A binder for this site, on an MmcQ/YjbR family DNA-binding protein from Bacteroidota, faced a mostly helical surface where hydrophobic and aromatic side chains lay among glutamates, lysine and arginine. The chemical problem was to cover the greasy patches without stripping those charges of water and leaving them unpaired. The binder was a nanobody, and both chains are numbered sequentially here, without an antibody numbering scheme.

Target sequence: MEEQYFNEIRKRFCSNATEIEEGKMMSFEAIKYKRKVFAFFTGNKKMVFKLGKEFNPDTQDFDINVFNPYVKRAPFNGWFEVPYSAKEYWPTLTEKSLSLLKSEM

Starting nanobody: QVQLVESGGGLVQAGGSLRLSCAASGRTFSTIAMGWFRQAPGKEREFVAAILGVSGFTYYADSVKGRFTISRDNAKNTVYLQMNSLKPEDTAVYYCAASNTTTSPYRNSKEYSYWGQGTQVTVSS

The predicted pose of the binder on its target:
Amino acid sequence: MEEQYFNEIRKRFCSNATEIEEGKMMSFEAIKYKRKVFAFFTGNKKMVFKLGKEFNPDTQDFDINVFNPYVKRAPFNGWFEVPYSAKEYWPTLTEKSLSLLKSEM
Amino acid sequence: QVQLVESGGGLVQAGGSLRLSCAASGRTFSTIAMGWFRQAPGKEREFVAAILGVSGFTYYADSVKGRFTISRDNAKNTVYLQMNSLKPEDTAVYYCAASNTTTSPYRNSKEYSYWGQGTQVTVSS
């Protein structure tokens, strides 16, 4: 179950550090570090991660695509969505996005 | 940089247990993914187990599920591999590995930037 697995991941990250907390990204349930969102769960039952503008999804050997919630606007540069079929990557991508956020701060 | 030193290998009878340790030095590794790999003579290095630094999620190769347990003690900068119900097929050099970032840390050795020198595990029948 997609949302349940996201909730498990979020709970584990929040339990391991006080600076990691639940939050929102637009209307979506999200994970924050020091008040900045780095991952969230969409209504399309996918996780979305901030992996940076230099990350290339086409070089990956699993299903990952640029996140673009808008038809008429430019996509969110540096954000990528991953379906539940690739859920084995959700925890590692959550840690990767957190690590990148920490390195930028 | 991270330096990794494995210990705890040795000779054990089939059905027995061993606990491997991997001590990390150079910096705190609480946010770093850690893994165990093994290589038997004449075979490619294969994934055994991994543990994520922040979340503590664990991953295991199918061949060791239910028998091996990976854990970490962040206060000691040490990762452990508890190996139970050992089989002759588990005979290998066991390597500890660490990665700062990875998209697939539990299977792909290419995602690991730091490696120990290995510890021999021999399981006699």

Every structure and binding outcome here was computed, and none was measured.

At the start, the nanobody's CDR2 loop supplied most of the contacts. Its Leu52, Val54, Ser55 and Phe57 lay against target residues including Arg12, Phe13, Pro91 and Glu95. From CDR3, Thr103 rested on target Leu93 and Lys96, and Arg107 formed a salt bridge with target Glu88. Each variant was compared with the template, the best design up to that point.

## Variant 1: Tyr106→Ser

Tyr106→Ser in CDR3 left the design about level by the score. The tyrosine had only grazed target Glu88, and the serine grazed target Thr92, while binder Tyr59 gained a hydrogen bond to the Glu88 backbone. The ring apparently contributed little in this pose. The starting design remained the template.

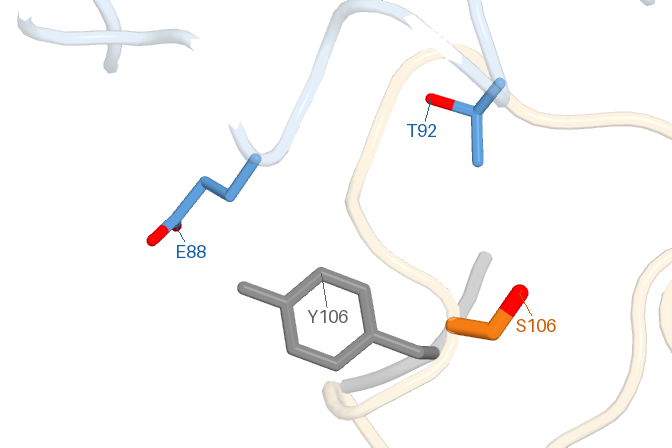
Tyr106→Ser near target Glu88 and Thr92, with the old side chain gray, the new one orange and target residues blue. These views use one predicted model apiece and draw its polar contacts as dashes; the text goes by what most predictions agree on, which may be fewer bonds.

## Variant 2: Ser104→Val

With Ser104→Val in CDR3, the nanobody was expected to be a stronger binder. Serine had scarcely reached target Tyr89 and Thr92, whereas valine packed against both and against Phe62 and Leu93. Binder Tyr59 again bonded to the target Glu88 backbone. A branched hydrocarbon probably suited this largely nonpolar patch better than a hydroxyl. This variant became the template.

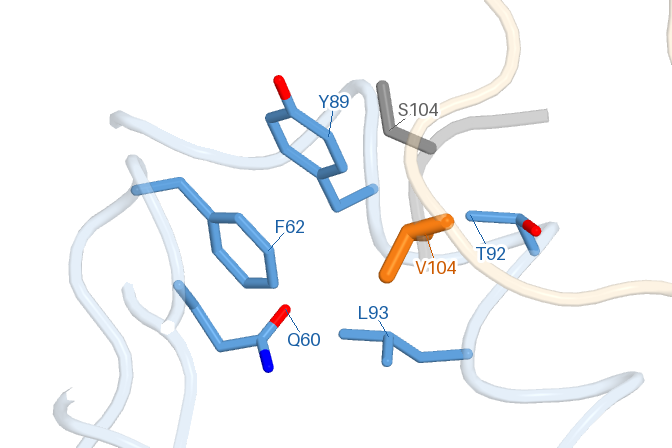
Ser104→Val with target Gln60, Phe62, Tyr89, Thr92 and Leu93.

## Variant 3: Gly53→Ser

Gly53→Ser in CDR2 was far superior by the score and was carried forward. Its own contacts did not explain this, since both residues merely brushed target Glu95. Elsewhere, binder Ile32 in CDR1 settled against target Glu95 and Lys96. Binder Tyr59 gained a hydrogen bond to the target Thr92 backbone but left Pro91, and binder Tyr106 lost a hydrogen bond to target Glu88. Serine allows fewer backbone conformations than glycine, so it may have steadied the loop in a useful shape.

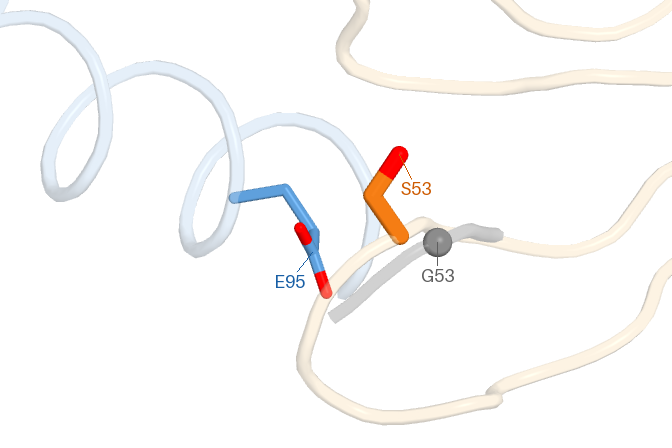
Gly53→Ser beside target Glu95.

## Variant 4: Ser55→Leu

Ser55→Leu in CDR2 made the nanobody much less likely to bind, by the model. Serine had packed on target Phe13, used its backbone to bond to Asn16 and Glu95, and made a further hydrogen bond to Glu95. With leucine, no reliable bound arrangement emerged. The larger side chain may not have fitted where the loop ran so close to the target. The template kept serine.

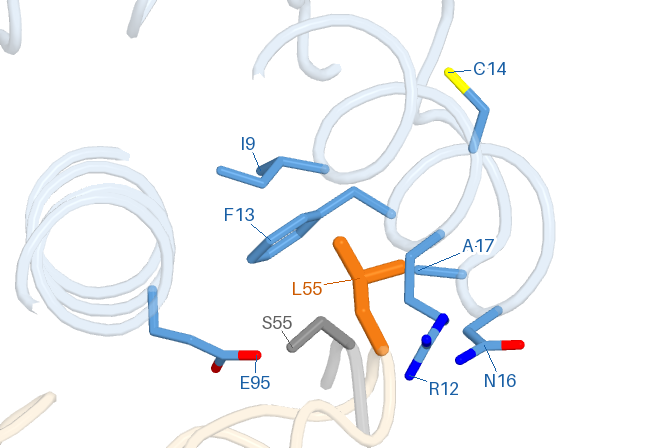
Ser55→Leu laid onto the earlier pose, among target residues including Arg12, Phe13, Asn16 and Glu95.

## Variant 5: Thr31→Ile, Thr102→Ile, Tyr106→Leu, Asn108→Thr

Thr31→Ile in CDR1, together with Thr102→Ile, Tyr106→Leu and Asn108→Thr in CDR3, gave what was expected to be a much weaker binder. Positions 31 and 108 made no lasting contact before or after. Ile102 packed on target Thr92 and Lys96, where threonine had only skimmed Lys96, and Leu106 exchanged the tyrosine's contacts with target Glu88 and Tyr89 for Thr92. Binder Tyr59 lost its bonds to the target backbone, and binder Thr101 lost its backbone bond to target Lys96. New packing seemingly failed to repay those losses, though no single mutation could be blamed. All four were dropped.

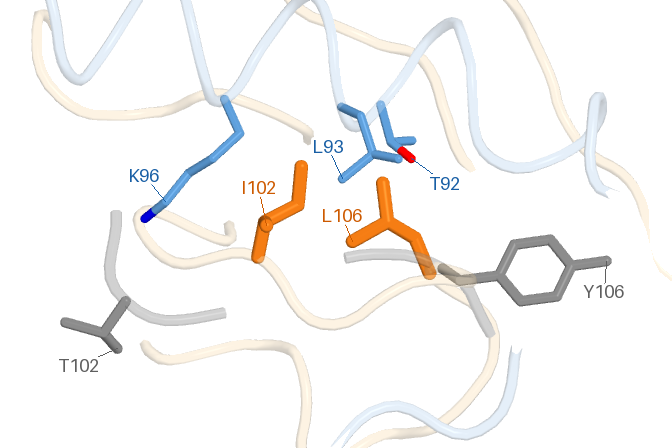
Thr102→Ile and Tyr106→Leu near target Thr92, Leu93 and Lys96, with the old binder laid onto the new pose.

## Variant 6: Leu52→Glu

Leu52→Glu in CDR2 was far inferior by the score. Leucine had lain against target Pro91, Thr92 and Glu95, and with glutamate the model could not place the binder confidently. Burying a carboxylate beside the target's own Glu95 would probably cost both hydration and charge repulsion. Leucine stayed.

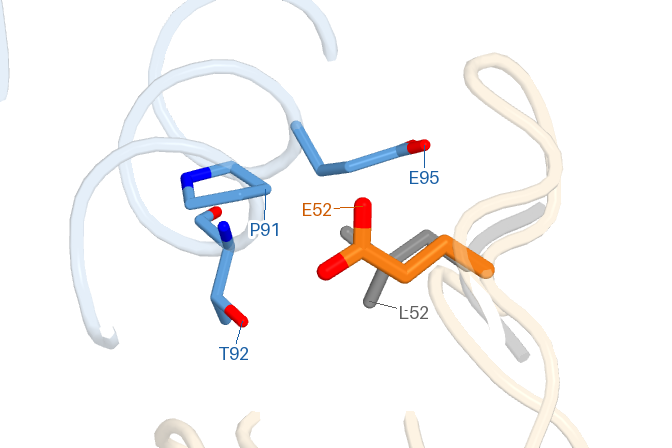
Leu52→Glu with target Pro91, Thr92 and Glu95.

## Variant 7: Thr103→Pro

By the model, Thr103→Pro in CDR3 left the design far less likely to bind. The threonine's backbone had bonded to target Lys96, while proline only brushed target Thr92. Lys96 also lost its contacts with binder Ile32 and Thr101, although binder Thr102 now packed on it. Proline's ring restricts the backbone and may have bent the loop out of position. The mutation was discarded.

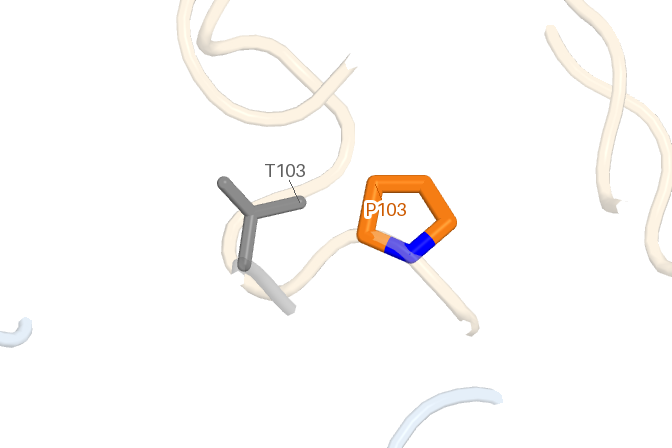
Thr103→Pro, with no target residue near enough to be drawn.

## Variant 8: Asn108→Phe

Asn108→Phe in CDR3 was expected to bind about as well as the template. Asparagine had made no consistent contact, and phenylalanine only just reached target Tyr89. A new salt bridge between binder Lys110 and target Asp61 brought no evident benefit. This position seemed too peripheral for a large ring to help, and the template stood.

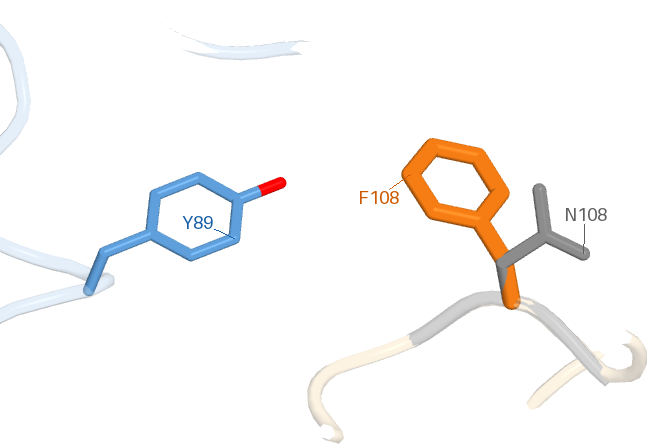
Asn108→Phe near target Tyr89.

## Variant 9: Thr102→Val, Thr103→Pro, Val104→Asn, Tyr106→Arg

The CDR3 combination of Thr102→Val, Thr103→Pro, Val104→Asn and Tyr106→Arg was inferior by the score. In the template, Val104 packed on target Phe55, Phe62, Leu93 and Lys96, whereas Asn104 packed on and bonded to Tyr89. Pro103 met target Phe62, Tyr89 and Thr92, Val102 grazed Thr92, and Arg106 found no steady partner. The backbone bonds from binder positions 101 and 103 to target Lys96 disappeared. The setback was smaller than with Pro103 alone, a sign that these effects did not simply add. None of the four was kept.

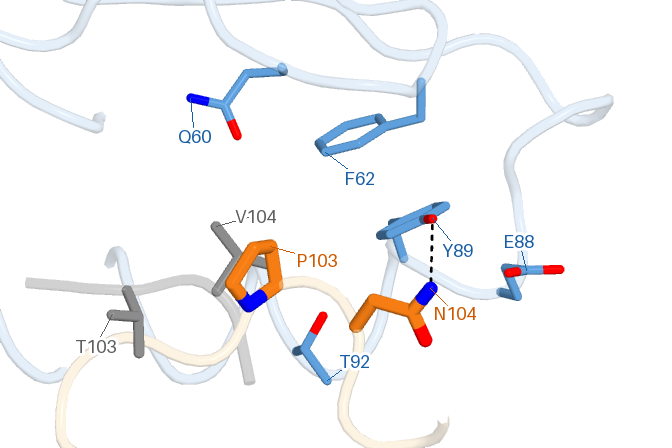
Val104→Asn and Thr103→Pro near target Gln60, Phe62, Glu88, Tyr89 and Thr92, with the old binder laid onto the new pose.

## Variant 10: Ser53→Tyr, Phe57→Glu, Pro105→His, Tyr106→Arg

A much weaker binder was expected from Ser53→Tyr and Phe57→Glu in CDR2 combined with Pro105→His and Tyr106→Arg in CDR3. Phe57 had covered target Glu8, Ile9, Arg12 and Pro91, and glutamate offered only a salt bridge to Arg12. Tyr53, like serine, hardly touched target Glu95. His105 traded a backbone bond to target Thr92 for contacts with Asp61 and Tyr89, and Arg106 bonded to the target Glu88 backbone. Binder Tyr59 lost its hydrogen bonds. The new polar pairings plausibly could not replace the lost packing, but the mutations' separate roles were unresolved. The template was unchanged.

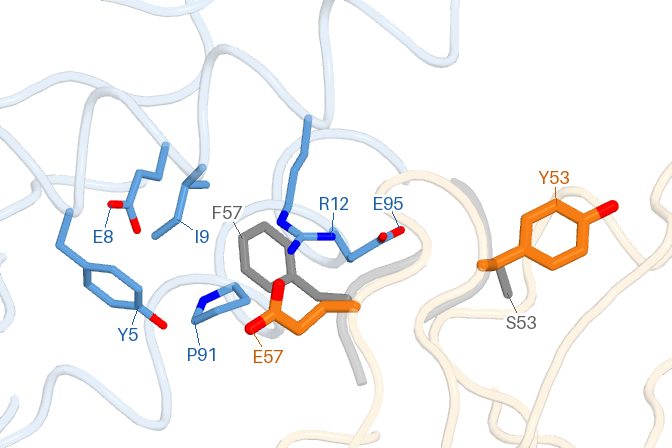
Phe57→Glu and Ser53→Tyr with target Tyr5, Glu8, Ile9, Arg12, Pro91 and Glu95.

## Variant 11: Val104→Asn

On its own, Val104→Asn was less likely to bind, by the model, and was not retained. Asparagine left the valine's patch around target Phe55, Phe62 and Leu93 and only skirted Asp61, Tyr89 and Thr92. Hydrogen bonds from binder Tyr59 and Thr103 were also lost. With both serine and asparagine trailing valine, this position appeared to favor a nonpolar side chain.

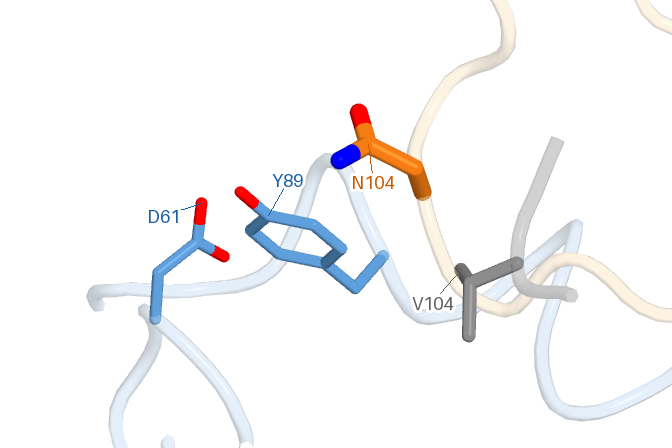
Val104→Asn near target Asp61 and Tyr89, with the old binder laid onto the new pose.

## Variant 12: Tyr59→Met

The score placed Tyr59→Met in CDR2 far below the template. Tyrosine had packed on target Thr92 and bonded to the backbone of Glu88 and Thr92, while methionine held no stable contact. A flexible side chain without a hydroxyl presumably could reproduce neither role. Tyrosine stayed.

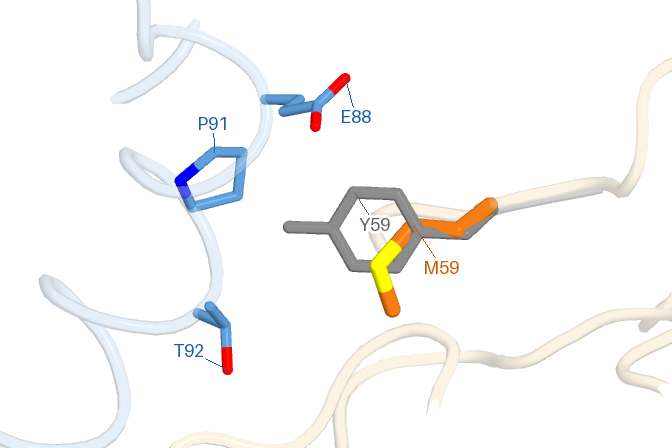
Tyr59→Met with target Glu88, Pro91 and Thr92.

## Variant 13: Pro105→Phe

Pro105→Phe in CDR3 was expected to weaken binding. Phenylalanine packed on target Gln60, Asp61, Phe62 and Tyr89, but the proline's backbone bond to Thr92 vanished. Binder Thr101 and Thr103 lost their backbone bonds to target Lys96, though binder Thr102 gained one. Proline may have mattered more for the loop's shape than the aromatic ring did for packing, and it was retained.

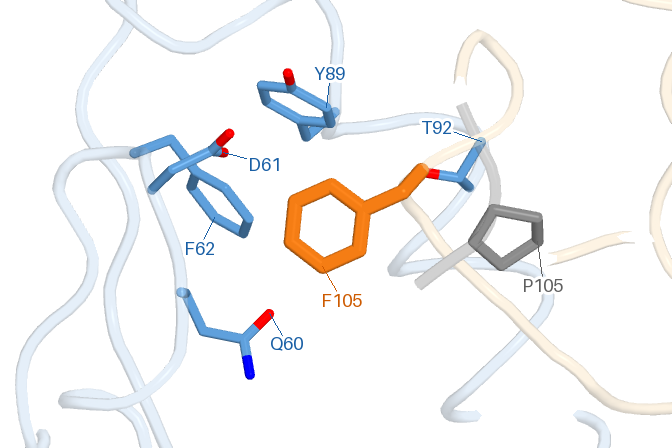
Pro105→Phe with target Gln60, Asp61, Phe62, Tyr89 and Thr92.

## Variant 14: Thr103→His

Thr103→His proved far inferior by the score. Histidine bonded to target Gln60, and this position's backbone bond to Lys96 was lost. Binder Tyr59 and Thr101 also lost their hydrogen bonds, while binder Asn100 gained one to target Lys96. Like proline, histidine seemed to disturb the loop's placement, so threonine remained.

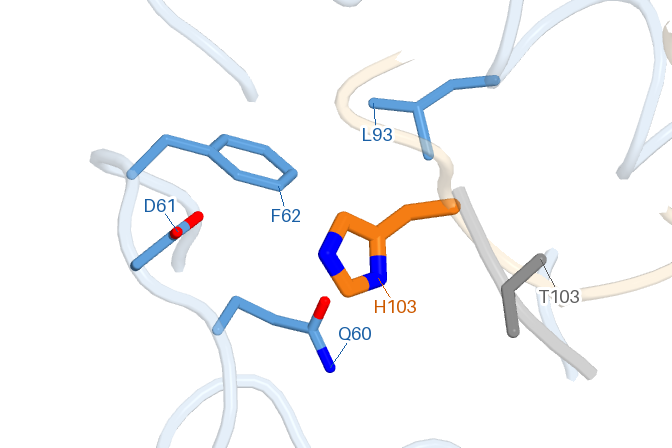
Thr103→His near target Gln60, Asp61, Phe62 and Leu93, with the old binder laid onto the new pose.

## Variant 15: Thr31→Ile, Ser55→Ala, Thr101→Asn, Thr102→Asn

Thr31→Ile in CDR1, Ser55→Ala in CDR2, and Thr101→Asn and Thr102→Asn in CDR3 together made the design more likely to bind, by the model. Ala55 gave up the serine's side-chain bond to target Glu95, but packed on Arg12 and Phe13 and made backbone bonds to Arg12 and Glu95. Small size therefore seemed more important there than a hydroxyl. Asn101 kept the backbone bond to target Lys96, added a hydrogen bond to Ser99, and packed on Ser99 and Leu100. Ile31 made no steady contact, Asn102 still only grazed target Lys96, and binder Tyr59 lost its bond to target Thr92. The gain could not be assigned to one mutation, and all four entered the template.

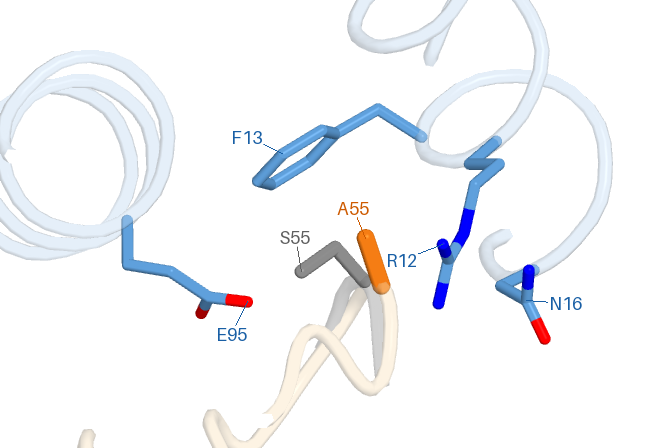
Ser55→Ala with target Arg12, Phe13, Asn16 and Glu95.

## Variant 16: Asn102→Ile

Asn102→Ile in CDR3 was expected to give a weaker binder and was set aside. Isoleucine packed on target Thr92, where asparagine had lightly touched Lys96. Next door, binder Asn101 lost its bond to target Ser99 and swapped its backbone bond to Lys96 for a side-chain one, while binder Tyr59 released target Glu88. The added packing may have pulled the loop away from better contacts.

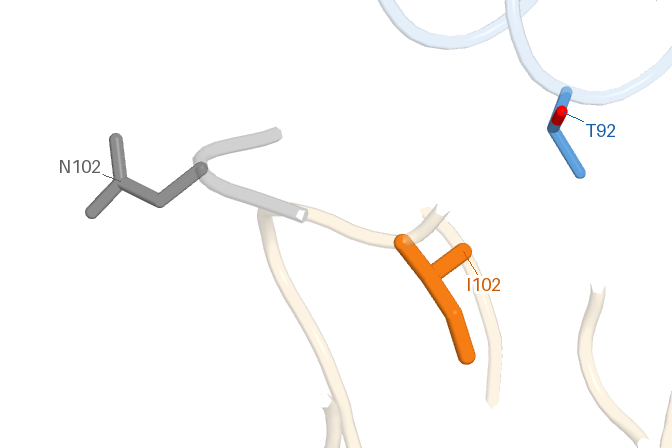
Asn102→Ile near target Thr92, with the old binder laid onto the new pose.

## The final design

Variant 15 was the best overall, far superior to the start by the score and with a confidently predicted interface. It carried Thr31→Ile, Gly53→Ser, Ser55→Ala, Thr101→Asn, Thr102→Asn and Ser104→Val.

Final nanobody: QVQLVESGGGLVQAGGSLRLSCAASGRTFSIIAMGWFRQAPGKEREFVAAILSVAGFTYYADSVKGRFTISRDNAKNTVYLQMNSLKPEDTAVYYCAASNNNTVPYRNSKEYSYWGQGTQVTVSS

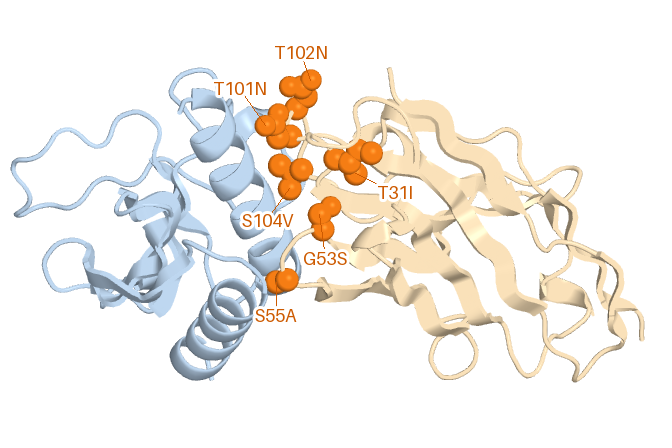
The final complex, with the target pale blue, the binder pale orange and the side chains that differ from the start as orange spheres.

## What the target wanted

In CDR2, the predictions favored nonpolar Leu52 against target Pro91, Thr92 and Glu95, and Tyr59 reaching the target Glu88 backbone. They preferred serine to glycine at binder position 53, and a small residue at 55, where the loop's backbone bonded to target Arg12 and Glu95. Binder Val54 and Phe57 covered the surface around target Phe13 and Ile9, though neither was tested alone.

In CDR3, they favored nonpolar Val104 against target Phe55, Phe62 and Leu93, flanked by Thr103 and Pro105 with backbone bonds to target Lys96 and Thr92. Binder Asn101 extended the interface to target Ser99 and Leu100, and polar asparagine was preferred to isoleucine at 102. Single changes at binder positions 106 and 108 made little difference.

The predictions argued against a negative charge at binder position 52, bulk at 55, a polar residue at 104, and the replacements tried at 59, 103 and 105. Extra packing or a new salt bridge was no assurance of improvement, especially when existing backbone hydrogen bonds were lost.